The target is a thioesterase from Legionellaceae.

Target sequence: MNLISDHQHNIRVYAEDVDYMGIVYHANYLCYLERARTELLRQNNLILSEFEKSDILFAIHELTINYVFPARLDDQLTIKTEIKEFRACSFLFNQEISNQHKQLICRASVQVVCVGSNLKPKRLPNIMRNE

Starting nanobody, with each chain numbered sequentially: QVQLQESGGGLVQPGGSLRLSCAASGDVVRIGISGWYRQAPGHQRELVAVKFPGGKTYYTESVKGRFTISRDNARKMVYLQMNSLKPEDTAVYYCNARILSATPSKAVLKWYWGQGTQVTVSS

Modelled complex:
């Protein structure tokens, strides 16, 4: 199976996501970004709960978000996710969020590592390493 | 800039107790996965204890039942309570934590190491 390396995830900003001024809380961007990464993995039949049963965890090693423009209540956000590179035990996501007007909301870089419950690195599953 | 600083080390007799503290400073929003490592002279750094955000803990076998890790996010602190200390516990102890930090324009989630604190168990 060839690994799909990019994905587009769409969400709407709801009242629960914003402060009293209608602006999305910084923490909610992390949730949006994680949902998008999870869906890219799911599209490749990489189901996080299934890997957990085999003591395989995909843990964030490092995440950086640069905020450019606020997202607001009722915005329709497009989250573009790309796997930029693979290594023996890790991979790097690049993510961008834009609104319905094509304005850039934020950019993120997310390094994920494959680990066991003892936090020691494990090699990526064979299907992720070019079958 | 986020920094981790350990304290509470020192010299103690076998059977004694120490409480190590690790203070996180800077633009800290949350301390996530937290742990303690130790390194004796001539040895590799080894994991001692981990506390996960959901409350699960891990302890290396040699300290299980004697050491307790805890975290206080309100105070931005990680602790290691060490009881029934043995000469074999002599080492430099390092705090390690995955920390979310943020300014209005940027957020970073990554691992940080402290500088270490010496624990010496001898008569």

Every structure and binding change here comes from a computer model judging predicted interfaces, and none is measured.

Q: How does predicted affinity change with V108→H in the binder's CDR3?

A: It falls sharply. V108 only grazes the target's L63 and T64, yet with histidine the model cannot place the binder reliably. Such light contacts don't explain the loss. The starting design remains the template, the best design so far and the basis for the next trial.

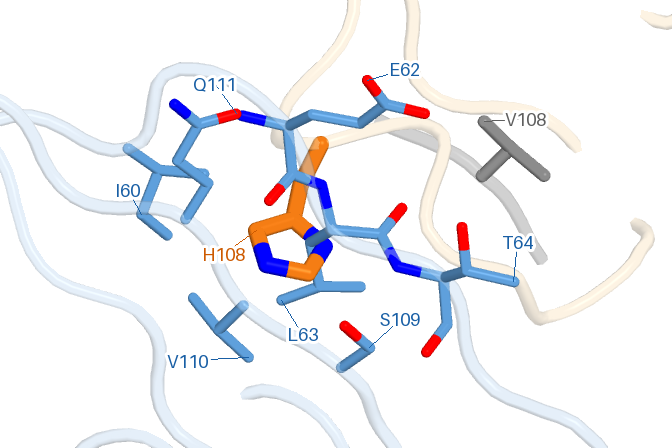
V108→H overlaid on the template's pose near the target's L63 and T64, with the old side chain gray, the new one orange and target residues blue. The close-ups each come from a single predicted structure, whose polar contacts are dashed; the text counts only contacts that most of the models share.

Q: Is A107→K bad news for binding?

A: Yes, predicted binding suffers badly. A107 in CDR3 makes a backbone hydrogen bond with the target's I65 and rests against its Y67. Lysine leaves no dependable pose, perhaps because a long, charged side chain fits poorly in this hydrophobic spot.

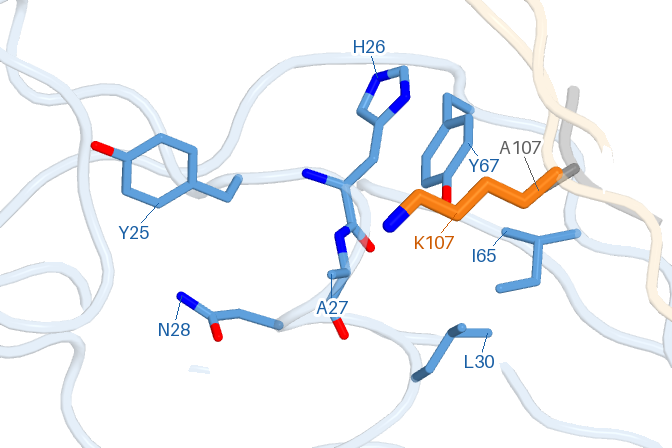
A107→K overlaid on the template's pose near the target's H26, I65 and Y67.

Q: Is binding better after P104→T, or not?

A: Not better; the prediction is about unchanged. The backbone of P104 in CDR3 hydrogen-bonds to the target's H26, while threonine only brushes H26 and Y67. That bond seems dispensable, but with nothing gained, the template keeps proline.

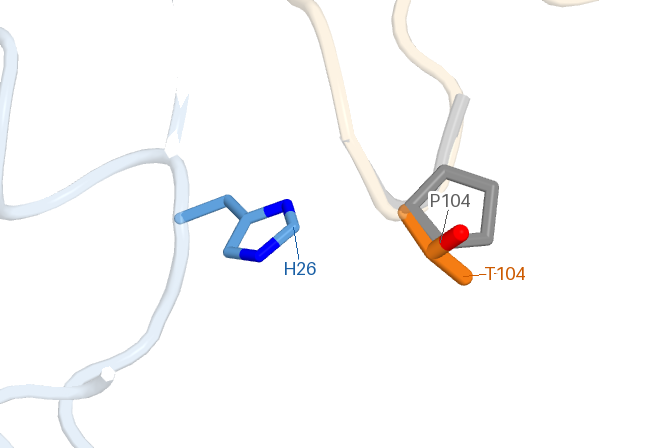
P104→T beside the target's H26.

Q: What do I33→P and L100→E together do to predicted affinity?

A: It drops steeply, and no reliable pose emerges. In the template, I33 in CDR1 skims the target's L119, and L100 in CDR3 sits against the target's L30. Proline could distort CDR1, and glutamate puts a charge beside a leucine. Either or both could be responsible.

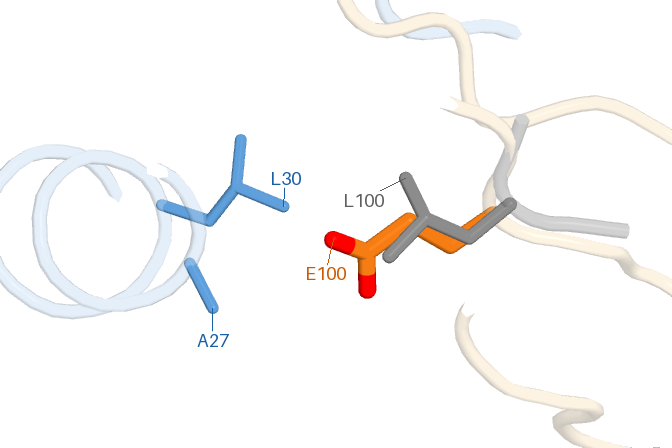
L100→E near the target's A27 and L30.

Q: Does pairing K106→E with K110→G spell trouble for binding?

A: Yes, predicted binding is far weaker. These CDR3 lysines lie against the target's T64 and E62 respectively, and without them the model finds no convincing placement. Losing positive charge near E62 may hurt, as may glycine's flexibility, but this trial cannot separate the replacements.

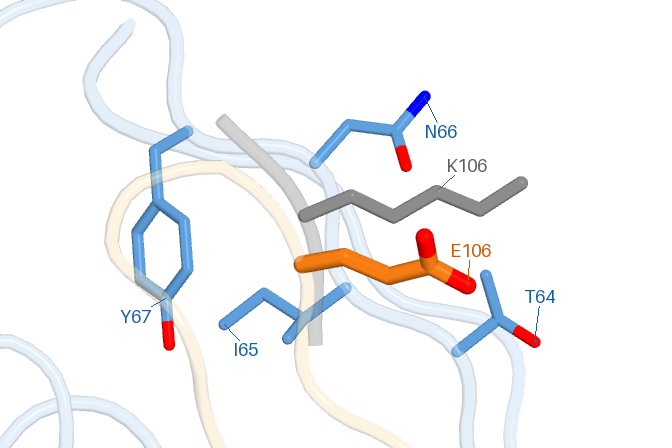
K106→E near the target's T64, I65, N66 and Y67.

Q: Does K106→D on its own improve binding, or not?

A: No, the prediction is much worse, with no trustworthy pose. Changing the binder's position 106 is therefore enough to do the damage. Aspartate reverses the charge and lacks the long carbon chain that lysine can lay against the target's T64, and either could matter.

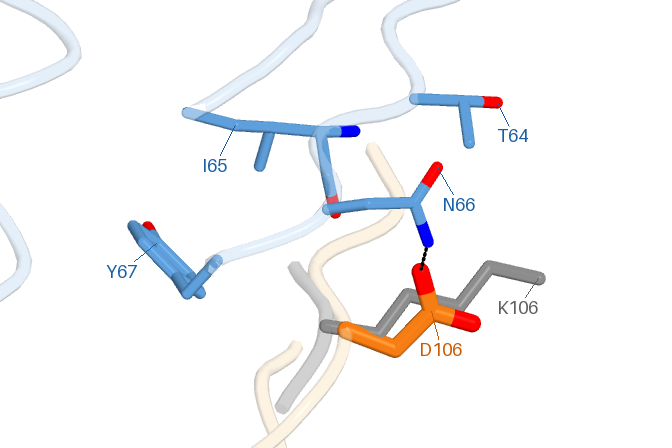
K106→D near the target's T64 and N66.

Q: How does predicted affinity respond to K106→P?

A: It falls sharply, and the pose is again uncertain. Proline is neutral, so added negative charge cannot explain every loss here. All the replacements tried remove lysine's reach along the target's T64. Proline may also strain the binder's backbone between S105 and A107, which pair with the target's Y67 and I65.

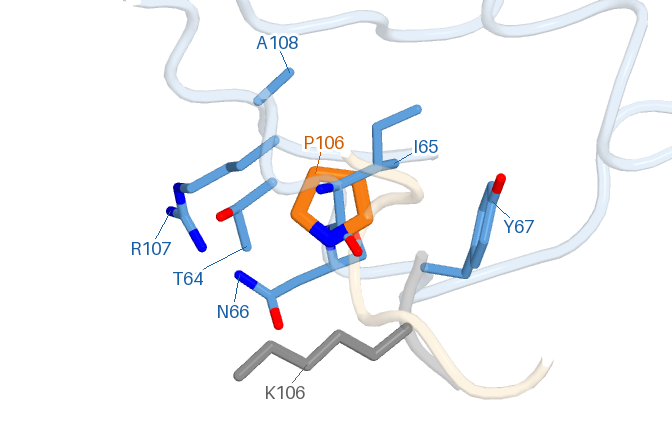
K106→P overlaid on the template's pose near the target's T64 through Y67.

Q: Is L109→I bad news for binding?

A: No, good news: predicted binding rises. Like leucine, isoleucine at this CDR3 position nestles against the target's I60 and L63 and keeps the backbone hydrogen bond with L63. Elsewhere, the binder's I33 now settles onto the target's L119. Isoleucine branches close to the backbone and favors an extended strand, which may steady the pairing. I109 joins the template.

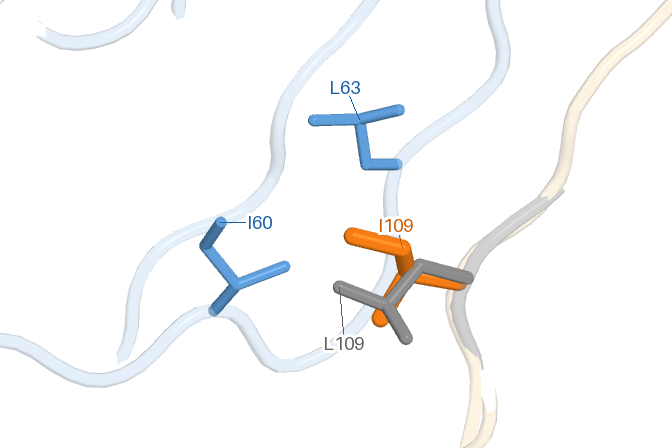
L109→I beside the target's I60 and L63.

Q: Is binding better after V108→Q, or not?

A: It's predicted to be worse. Glutamine touches the target's L63 and T64 as lightly as valine does, so contacts offer no explanation. Both glutamine and histidine lack valine's strand-favoring branch, which suggests this position helps shape CDR3.

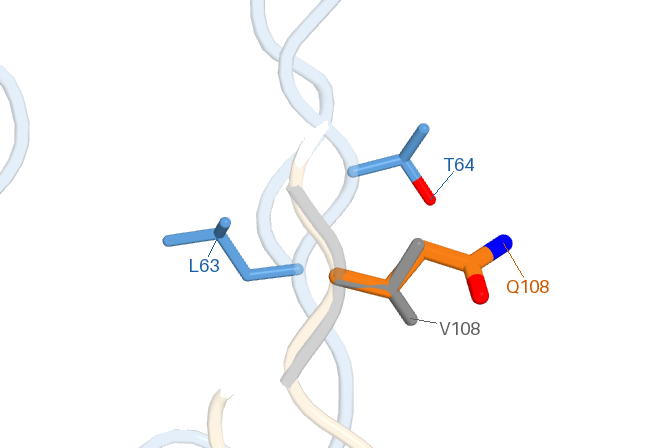
V108→Q beside the target's L63 and T64.

Q: What happens to predicted affinity with F52→H?

A: It falls a long way. In the template, F52 in CDR2 lies against the target's L57, S117 and L119. Histidine stays on S117 and adds a hydrogen bond to its backbone, but loses both leucines. The new bond apparently cannot repay the lost hydrophobic contact.

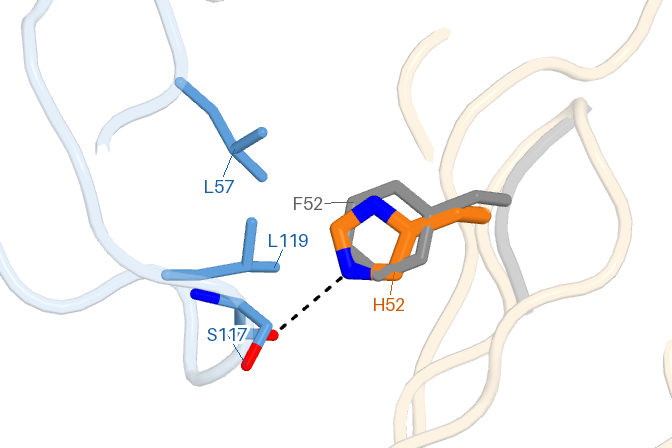
F52→H among the target's L57, S117 and L119.

Q: Does R98→P spell trouble for binding?

A: Yes, predicted binding suffers heavily. R98 in CDR3 leans on the target's I60 and hydrogen-bonds to its backbone. With proline, the model cannot settle on a pose. Proline has no hydrogen bond to donate and may also bend the base of the loop.

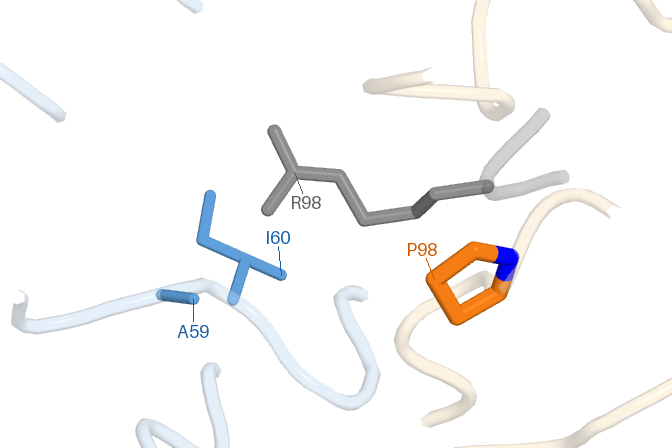
R98→P overlaid on the template's pose near the target's A59 and I60.

Q: Does F52→W improve binding, or not?

A: Yes, the prediction is better. Tryptophan keeps phenylalanine's contacts with the target's L57, S117 and L119, reaches A59 and V115, and hydrogen-bonds to the S117 backbone. The binder's A107 also gains contact with the target's I65. The larger ring seems to supply the polar bond that histidine offers while covering more hydrophobic surface. W52 enters the template.

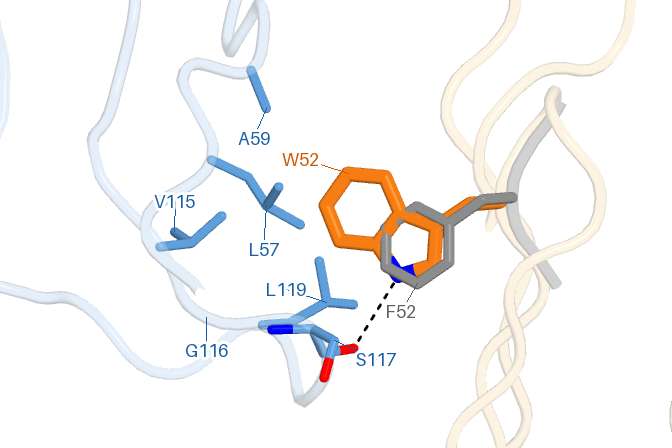
F52→W among the target's L57, A59, V115, S117 and L119.

Q: How does predicted affinity change with Y58→K?

A: It drops sharply. Y58 in CDR2 rests on the target's loop residues S117 and N118, and lysine leaves the binder without a reliable placement. A positive charge may be unwelcome here, though the contacts don't show why.

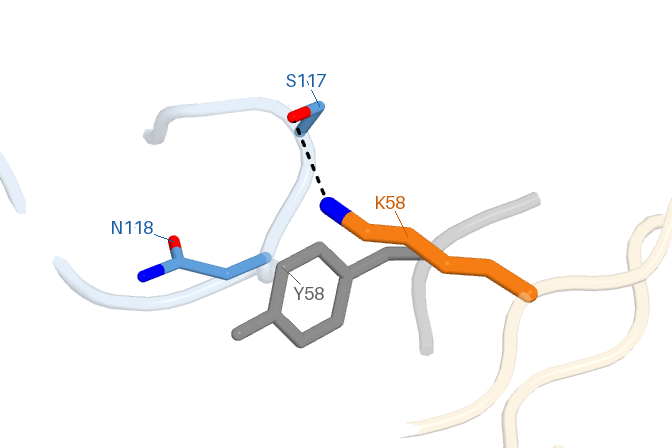
Y58→K near the target's S117 and N118.

Q: Is R98→Y bad news for binding?

A: Yes, predicted binding is far weaker. Tyrosine still lies against the target's I60 but loses arginine's hydrogen bond to that backbone. Together with the proline result, this suggests the bond matters more than simply covering I60.

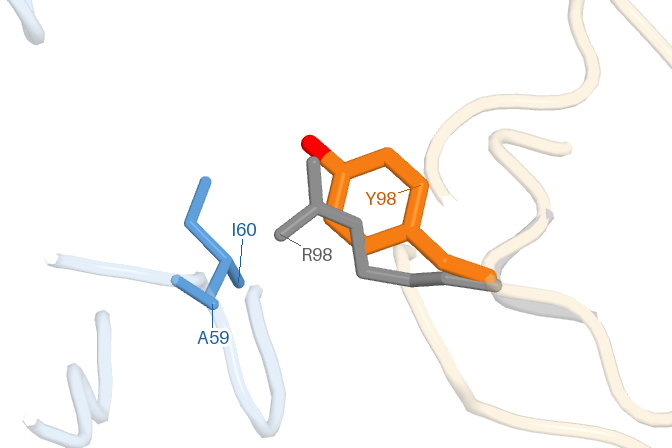
R98→Y beside the target's A59 and I60.

Q: Is binding better after K56→R and R98→N together, or not?

A: Better, yes, in the prediction. In CDR2, R56 preserves lysine's salt bridge with the target's E52 and adds close contact with E52 and L57. In CDR3, N98 gives up arginine's packing on the target's I60 but retains the hydrogen bond to its backbone. The binder's I109 also reaches the target's L30. Arginine's broad tip and asparagine's compact amide may both help, but neither is tested alone. Both go into the template.

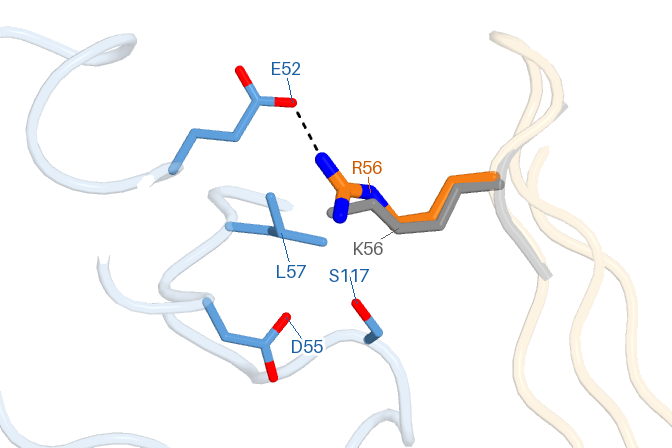
K56→R near the target's E52, D55, L57 and S117.

Q: What does Y58→V do to predicted affinity?

A: It holds about steady. Valine keeps tyrosine's contacts with the target's S117 and N118, although the binder's R56 slips off the target's L57. An aromatic ring seems unnecessary here. The template retains tyrosine.

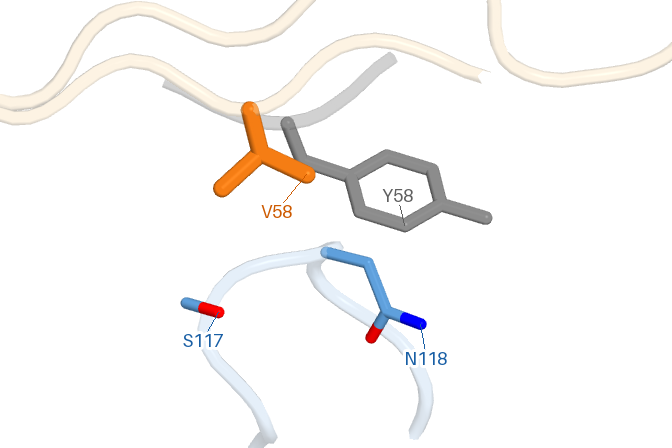
Y58→V beside the target's S117 and N118.

Q: Does R30→K spell trouble for binding?

A: No, the predicted effect is about neutral. The binder's R30, in CDR1, only grazes the target's A27 and L30, and lysine makes no lasting contact. There is probably little to lose at this edge of the interface. Arginine stays.

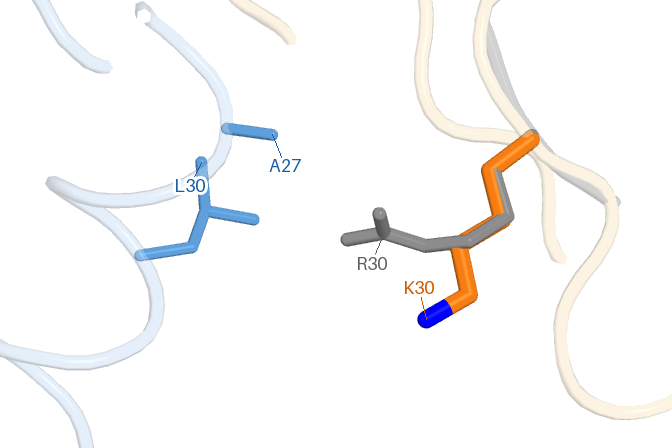
R30→K near the target's A27 and L30.

Q: Does Y58→N improve binding, or not?

A: Not better; the prediction is much the same. Asparagine keeps tyrosine's contacts with the target's S117 and N118 and adds a hydrogen bond to S117. That bond may merely replace one with water. The template is unchanged.

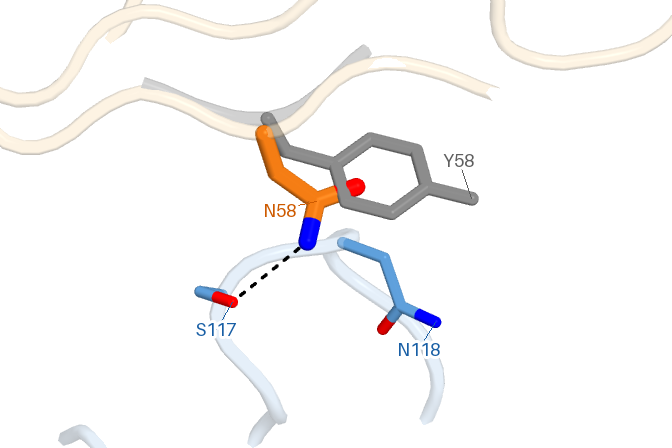
Y58→N beside the target's S117 and N118.

The best design overall carries F52→W, K56→R, R98→N and L109→I. Its modelled interface is confident, and it is predicted to bind far better than the starting nanobody.

Final sequence: QVQLQESGGGLVQPGGSLRLSCAASGDVVRIGISGWYRQAPGHQRELVAVKWPGGRTYYTESVKGRFTISRDNARKMVYLQMNSLKPEDTAVYYCNANILSATPSKAVIKWYWGQGTQVTVSS

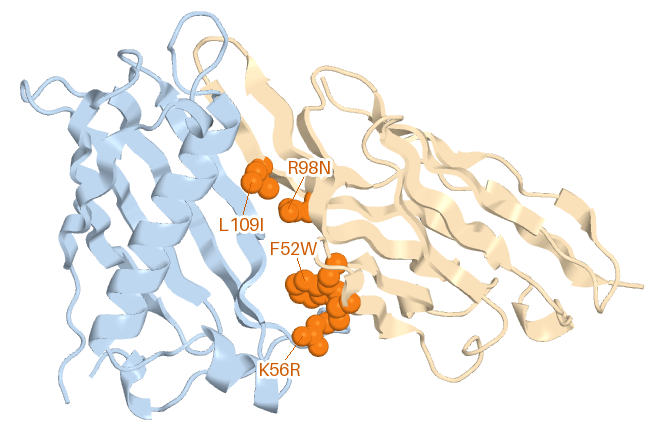
The final complex, with the target pale blue, the binder pale orange and side chains that differ from the start as orange spheres.

The predictions favor a CDR3 that pairs like a strand with the target, linking the backbones of the binder's S105, A107 and I109 to the target's Y67, I65 and L63. Along this stretch of the binder, they prefer lysine at 106, a small residue at 107, valine at 108 and isoleucine at 109, against the target's I60, L63 and L30. The binder's position 98 appears to need a side chain that can hydrogen-bond to the target's I60 backbone.

In CDR2, the predictions favor tryptophan at 52, covering the target's L57, A59, V115 and L119 while bonding to the S117 backbone, and a positive side chain at 56 facing the target's E52. The binder's position 58 accepts the uncharged residues tried, and its positions 30 and 104 tolerate lysine and threonine respectively.

On the binder, the model argues against proline at 98 or 106, tyrosine at 98, acids at 106, lysine at 58 or 107, and histidine or glutamine at 108. It also disfavors giving up hydrophobic coverage at 52 for a hydrogen bond.